# Side-chain replacements in a minibinder against a GNAT family acetyltransferase

The target is a GNAT family acetyltransferase from Sporolactobacillus laevolacticus: MIRIAKTSDVKKLSDLCSQLGYEVEETDIKKRLQYILDNPDHGLFVYEDQKGLVGGWAHVFGKHLLEGIYAELGGIVVDSRHRRLGIGKSLIEHCEKWAIEKGYSELRVRSGGTREKAHLFYSQMGYENTKWQKVFNRLLK

The starting design is a 78-residue minibinder: NNEESESPEDDFMLVLLEEMAEEFIEEVKEEMKNGDGDYELLIEYAEEYIEVLAEDDDASEEIFIALLKLLEELKRNQ

The predicted pose of the binder on its target:
Amino acid sequence: MIRIAKTSDVKKLSDLCSQLGYEVEETDIKKRLQYILDNPDHGLFVYEDQKGLVGGWAHVFGKHLLEGIYAELGGIVVDSRHRRLGIGKSLIEHCEKWAIEKGYSELRVRSGGTREKAHLFYSQMGYENTKWQKVFNRLLK
Amino acid sequence: NNEESESPEDDFMLVLLEEMAEEFIEEVKEEMKNGDGDYELLIEYAEEYIEVLAEDDDASEEIFIALLKLLEELKRNQ
Repeated sequence: MIRIAKTSDVKKLSDLCSQLGYEVEETDIKKRLQYILDNPDHGLFVYEDQKGLVGGWAHVFGKHLLEGIYAELGGIVVDSRHRRLGIGKSLIEHCEKWAIEKGYSELRVRSGGTREKAHLFYSQMGYENTKWQKVFNRLLK
Repeated sequence: NNEESESPEDDFMLVLLEEMAEEFIEEVKEEMKNGDGDYELLIEYAEEYIEVLAEDDDASEEIFIALLKLLEELKRNQ
């Protein structure tokens, strides 16, 4: 049911992104997936149902900063039509296992400040809200 | 678009949260049978679920009612 993503998943992942309103081209997803799969400090997992459809994915990676090292949940997406299968919980638990196996002692997730459902979900999964941060962005030429 | 109501993640987070709520309800019922729950904490969690789900028109009425009944039982046995 949960497995490591493969380069052949590009179309399935693209379709899921489109269903969720993300406009990402298949060629961009292919490049990003290739980079992730080629990097041993990144994990990308998919939920595949009994029909072979991808119902969700999660991305976890090691963050190596001068001030600290931890694993970070880079993203999670679940097809809302795959109800009552525990996909989100299962994907996060798989990322936690990956992080433990890689030697990380914590897994961090970042969630937008107005995302109350997500905040409750993570707190009920045992994640502690330790920070509030503003994000500043600049487009580079 | 208003940042509070728009994220694509909100479409599936309701499903995930309701799955967590169902598991929470079953776990609390089991703890109450064993007689050793931290009822103050369990009440707080039940209230959080109810508050967040009440704001979503698509939330399951069955889960919401089950949470209200659970909260009432927790307060009665506190």

The site centres on a hydrophobic surface formed by target Val77 and Val78, on a strand, and Leu120 and Phe121, on a helix. Polar target residues surround it, including Arg83, Arg84, Lys89, Arg115, Lys117 and Gln124. The binder's first helix lies across this surface, while its second meets the target helix bearing Leu120.

Every structure is computed, and each effect reflects how a predicted interface is rated, not a measurement. Each variant is made from the best design so far, the baseline, and compared with it.

## Leu14Arg

With Leu14Arg, the design is expected to bind about as well as before, and the baseline stands. Both side chains rest against target Lys117 from the first helix. Nearby, binder Phe12 gains contact with target Ile76, while binder Met13 loses target Lys117. Position 14 apparently need not be hydrophobic.

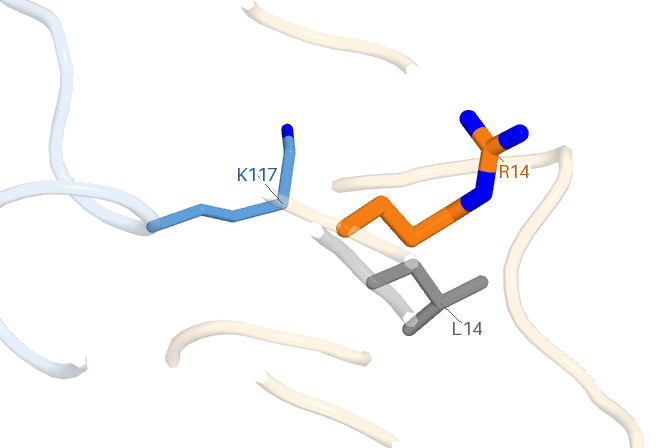
Leu14Arg beside target Lys117, with the old side chain in gray, the new one in orange and the target in blue. The close-ups each come from a single predicted structure, whose polar contacts are dashed; a bond that most other predictions lack is treated as absent in the text.

## Ile63Gln

The Ile63Gln variant is expected to be a weaker binder and is dropped. Ile63, in the binder's third helix, only grazes target Arg84, yet with glutamine the complex cannot be modelled confidently. So marginal a contact does not explain the loss; isoleucine may instead support the binder's own fold.

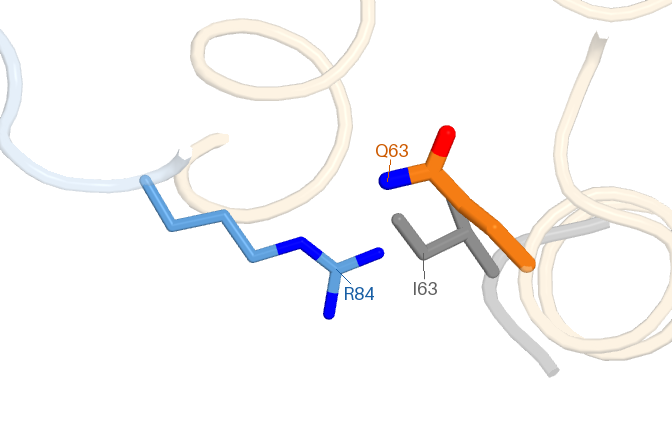
Ile63Gln near target Arg84.

## Leu14Met and Asp56Asn

Together, Leu14Met and Asp56Asn are expected to give a weaker binder, so neither is kept. Both original residues touch target Lys117, the aspartate forming a salt bridge, whereas the variant has no reliable placement. Since position 14 tolerates arginine, the lost negative charge is the likelier cause, though it is not tested alone.

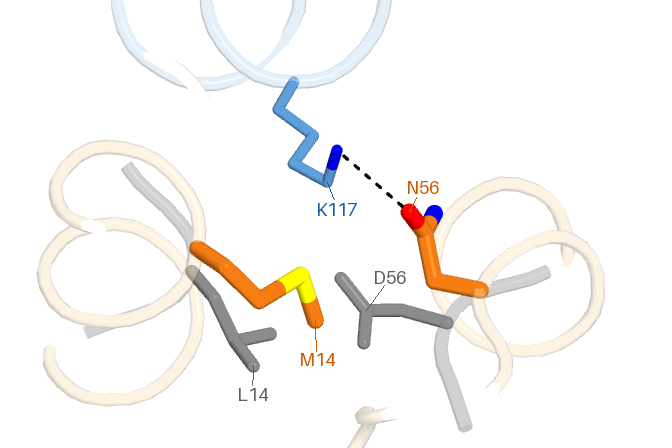
Leu14Met and Asp56Asn around target Lys117.

## Tyr45Arg

A stronger binder is expected from Tyr45Arg, which enters the baseline. On the second helix, tyrosine lies against target Gln124, whereas arginine hydrogen-bonds to it. Binder Glu48 also gains a hydrogen bond to that glutamine, although binder Met13 loses contact with target Lys117. Supplying the glutamine's amide with polar partners plausibly accounts for the gain.

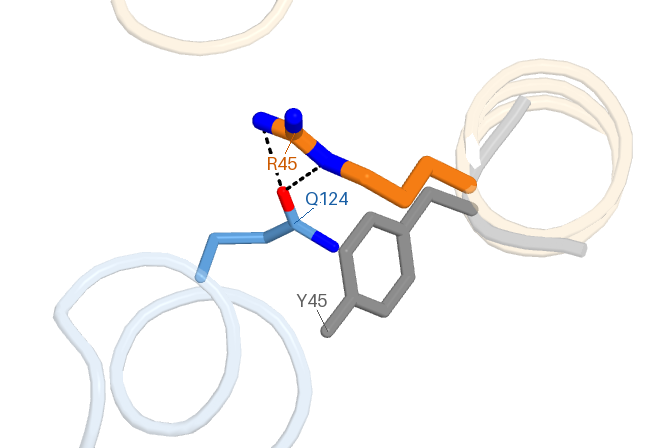
Tyr45Arg beside target Gln124.

## Val15Arg

Val15Arg is expected to make a weaker binder and is not retained. Both valine and arginine touch target Ser80 and Arg83 from the first helix, but arginine brings its positive charge close to that of Arg83. Repulsion may contribute in this background.

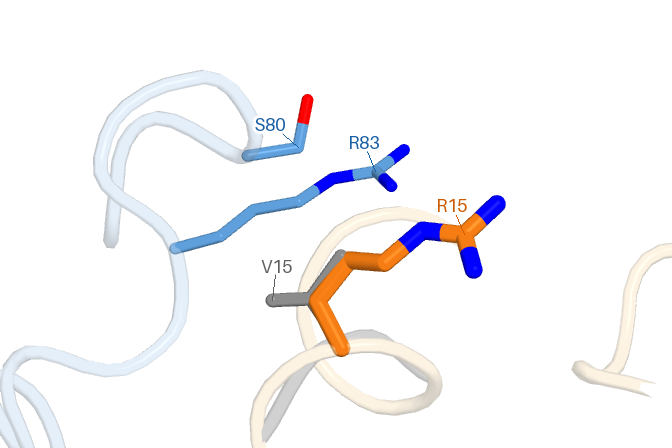
Val15Arg with target Ser80 and Arg83.

## Met20Leu

The variant carrying Met20Leu is expected to be a stronger binder and becomes the baseline. Either side chain reaches from the first helix to target Phe121, Gln124 and Met125, so the contacts alone do not explain the gain. The less flexible leucine may fit this largely hydrophobic patch at a lower entropic cost.

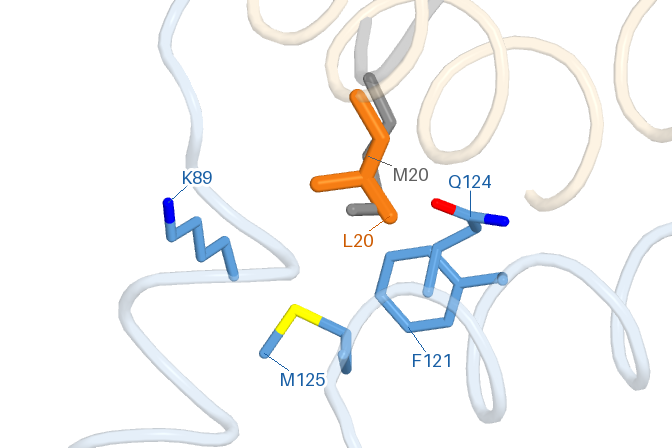
Met20Leu among target Lys89, Phe121, Gln124 and Met125.

## Leu16Met and Phe64Leu

Combining Leu16Met with Phe64Leu is expected to yield a stronger binder, and both carry forward. Methionine preserves leucine's contacts with target Val78, Gly88 and Phe121, while position 64, on the third helix, has no consistent target partner before or after. New packing appears elsewhere, as binder Pro8, Met13 and Arg45 meet target Leu20, Lys117 and Gln124, respectively. The binder may settle more closely, but neither replacement can be credited separately.

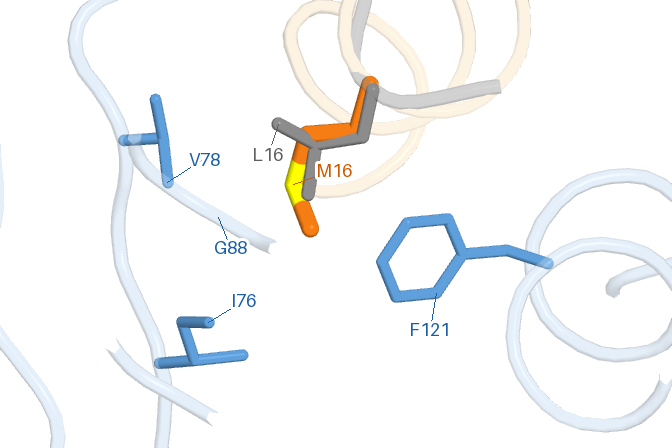
Leu16Met among target Ile76, Val78, Gly88 and Phe121.

## Phe12Met and Glu55Lys

With Phe12Met and Glu55Lys, the design is expected to be a stronger binder, and both join the baseline. Methionine keeps phenylalanine's contacts with target Val77 and Val78 but gives up Ile76. On the second helix, Lys55 forms a salt bridge to target Glu116, where glutamate has no lasting contact. Binder Pro8 and Met13 lose target Tyr22 and Lys117, respectively. The new charge pair is a plausible source of the gain, although a better fit at position 12 could also contribute.

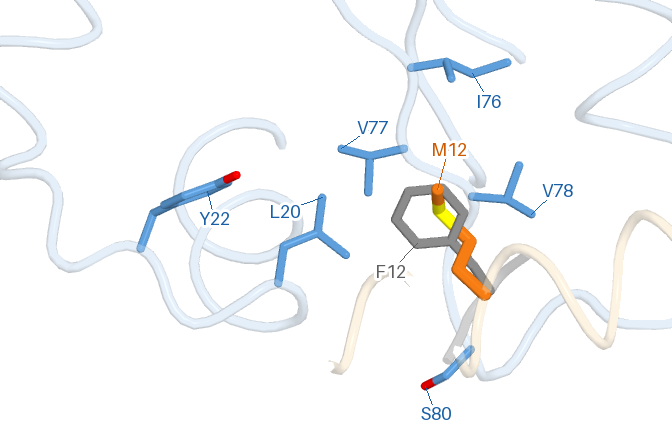
Phe12Met with target Ile76, Val77, Val78 and neighbouring residues.

## Glu9Met and Leu17Arg

A much weaker binder is expected from Glu9Met with Leu17Arg, and the pair is discarded. In the baseline, binder Glu9 touches target Leu20, hydrogen-bonds to Tyr22 and pairs with Arg115, while binder Leu17 nestles among target Lys117, Leu120 and Phe121. The variant yields no dependable bound structure. Forcing a positive charge into a hydrophobic patch beside a lysine is probably costly, and removing the glutamate may add to the damage.

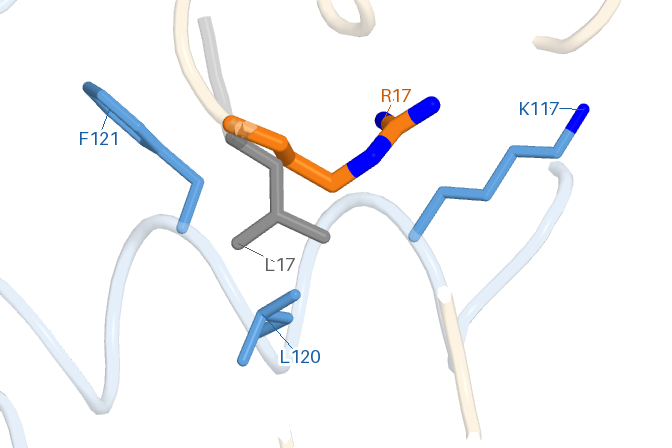
Leu17Arg with target Lys117, Leu120 and Phe121.

## Val15Arg in the updated baseline

Here Val15Arg is expected to give a binder of similar strength, leaving the baseline unchanged. Arginine retains valine's contact with target Arg83 and again brings like charges together. The earlier penalty therefore seems to depend on the surrounding sequence, and charge alone does not explain it.

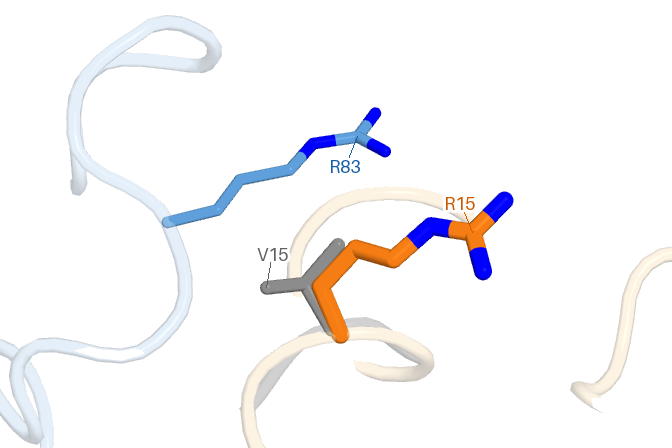
Val15Arg beside target Arg83.

## Met12Ile and Leu14Pro

The variant with Met12Ile and Leu14Pro is expected to be a far weaker binder and is rejected. Position 12 still touches target Val77 and Val78, and position 14 still touches target Lys117. However, binder Pro8 shifts from target Leu20 to Tyr22, binder Val15 shifts from target Arg83 to Ser80, and binder Asp10 gains packing against target Arg115. Proline lacks a backbone amide hydrogen and probably distorts the first helix, though the branched isoleucine may share responsibility.

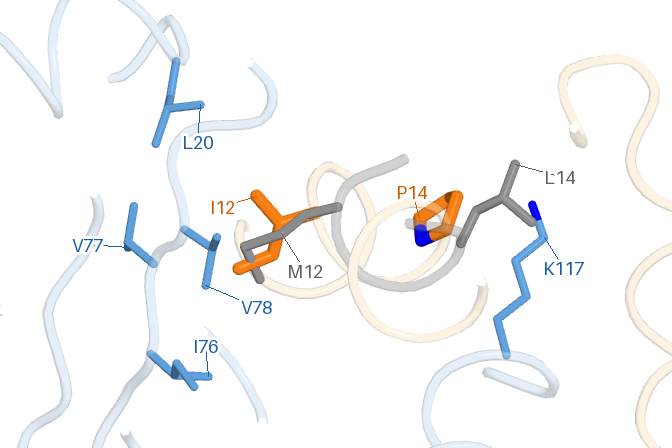
Met12Ile and Leu14Pro with target Leu20, Ile76, Val77, Val78 and Lys117.

## Met12Ala and Asp56Tyr

Met12Ala and Asp56Tyr are expected to produce a much weaker binder, and neither is adopted. Where methionine lies against the target strand, alanine only brushes target Leu20 and Val78. Tyrosine contacts target Lys117 but cannot reproduce aspartate's salt bridge. Either loss could matter, and added packing of binder Val15 on target Ser80 and binder Lys55 on target Glu116 evidently does not compensate.

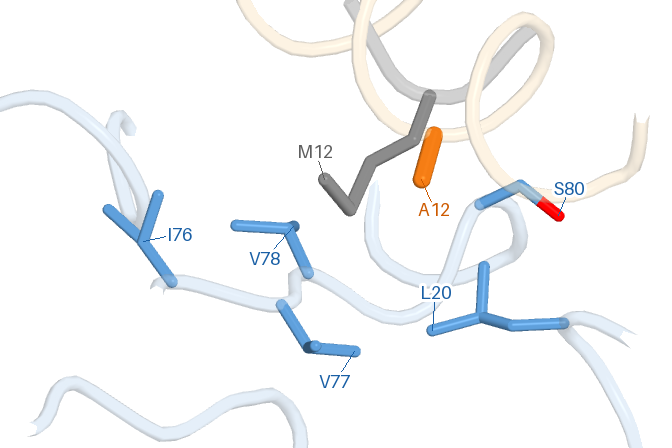
Met12Ala with target Leu20, Ile76, Val77, Val78 and Ser80.

## Glu4Gln and Leu17Tyr

Pairing Glu4Gln with Leu17Tyr is expected to make a far weaker binder, so the baseline stays. Binder position 4, in a loop, has no stable target contact with either residue. Tyr17 keeps target Leu120 but exchanges Lys117 and Phe121 for Gln124. Binder Arg45 and Glu48 lose their hydrogen bonds to that glutamine, and Glu48 leaves target Leu120, although binder Met13 gains target Lys117 and Tyr122. The bulky ring probably fits poorly and disturbs its neighbours, but its effect is not isolated.

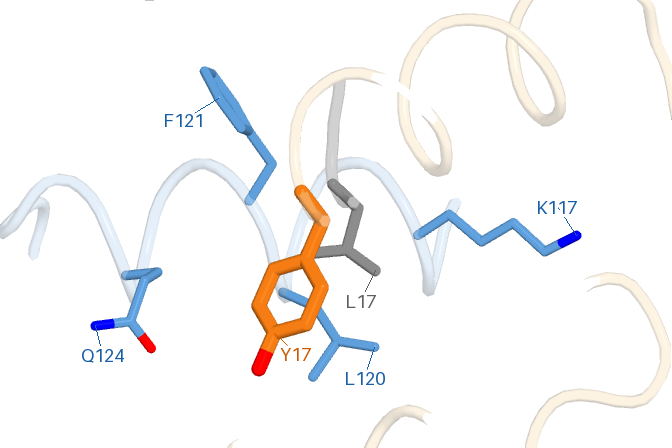
Leu17Tyr among target Lys117, Leu120, Phe121 and Gln124.

## Glu19Gln and Arg45Leu

With Glu19Gln and Arg45Leu, the design is expected to be a much weaker binder and is set aside. Binder Glu19 hydrogen-bonds to the backbone of target Arg84, whereas glutamine bonds to the backbone of target His82 and Ile87 and touches Gly86. Leu45 scarcely reaches target Gln124, which loses its hydrogen bonds with binder positions 45 and 48 and its contact with binder Leu20. New contacts, including a salt bridge from binder Glu18 to target Arg83, do not offset this. Disruption at either polar site could underlie the decline.

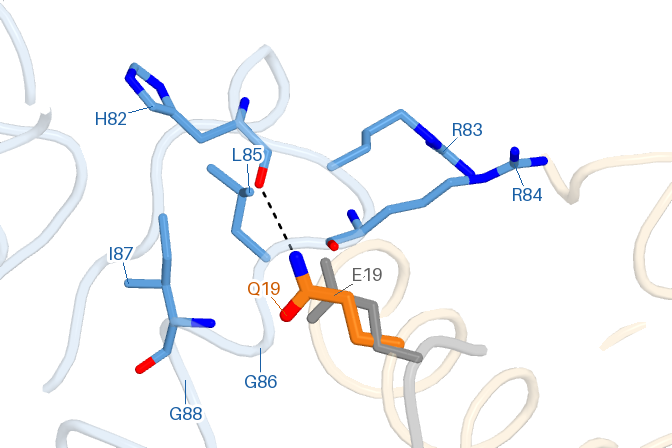
Glu19Gln beside the target segment from His82 to Gly88.

## Val15Glu

Val15Glu is expected to leave binding strength about the same and is not carried forward. Like valine, glutamate rests against target Arg83, with no salt bridge despite their opposite charges. This suggests that charge matching offers little at position 15.

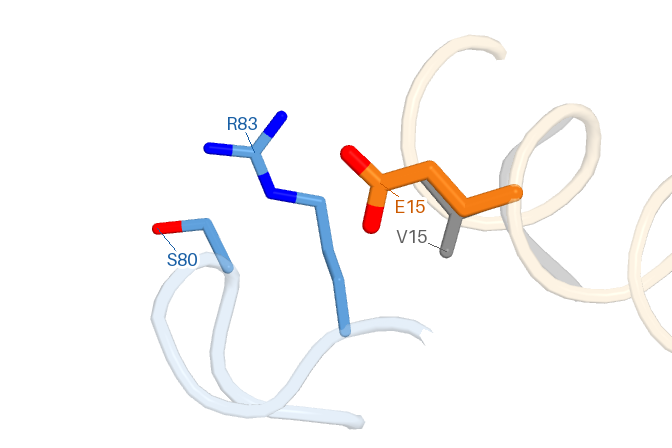
Val15Glu with target Ser80 and Arg83.

## Ser7Asp and Glu9Phe

Ser7Asp with Glu9Phe is expected to give a stronger binder, and both enter the baseline. Binder Ser7, just before the first helix, hardly reaches target Arg115, whereas aspartate forms a salt bridge with it. Phe9 lies against the same arginine, giving up glutamate's salt bridge and its contacts with target Leu20 and Tyr22. The replacements may cooperate, one taking over the charge pairing as the other adds an aromatic surface.

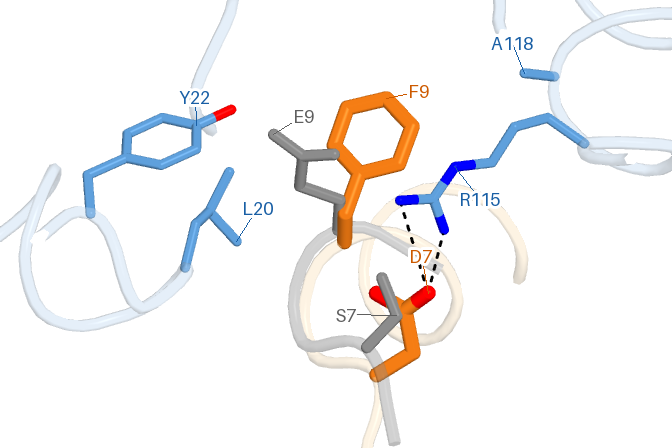
Ser7Asp and Glu9Phe with target Leu20, Tyr22, Arg115 and Ala118.

## The resulting design and the target's preferences

The best design carries Ser7Asp, Glu9Phe, Phe12Met, Leu16Met, Met20Leu, Tyr45Arg, Glu55Lys and Phe64Leu, and its complex is predicted with confidence. It is expected to be a much stronger binder than the starting design.

Its sequence is: NNEESEDPFDDMMLVMLEELAEEFIEEVKEEMKNGDGDYELLIERAEEYIEVLAKDDDASEEILIALLKLLEELKRNQ

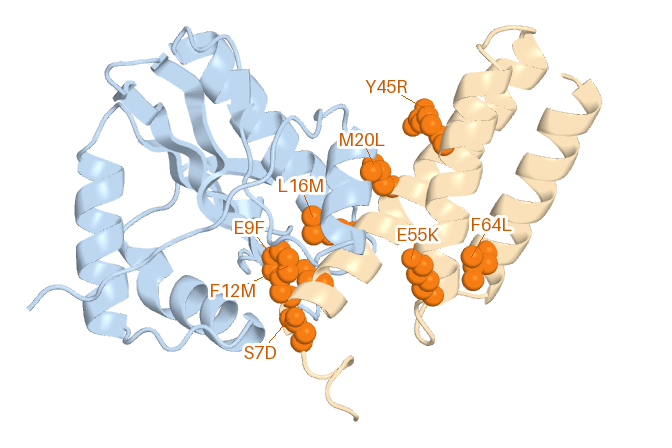
The whole final complex, with the target in pale blue, the binder in pale orange and side chains that differ from the start as orange spheres.

The predictions favor medium-sized hydrophobic side chains along the binder's first helix: methionine at 12, 13 and 16 and leucine at 17 and 20, covering target Val77, Val78, Leu120 and Phe121. Around this core, they favor hydrogen bonds from binder Arg45 and Glu48 to target Gln124, and from binder Glu19 to the backbone around target Arg84. Acidic binder residues at 7, 10, 18, 22, 23 and 56 complement the target's basic rim, while binder Lys55 pairs with target Glu116 and binder Phe9 covers target Arg115. Of the retained replacements, only Tyr45Arg and Met20Leu are supported individually.

Binder positions 14 and 15 appear more permissive, though no replacement there brings a gain. On the evidence of paired replacements, the predictions disfavor charge or a bulky ring at 17, a very small residue at 12, proline in the middle of the first helix, and loss of the polar interactions at 19, 45 and 56. They also favor keeping binder Ile63, even though it lies at the margin of the interface.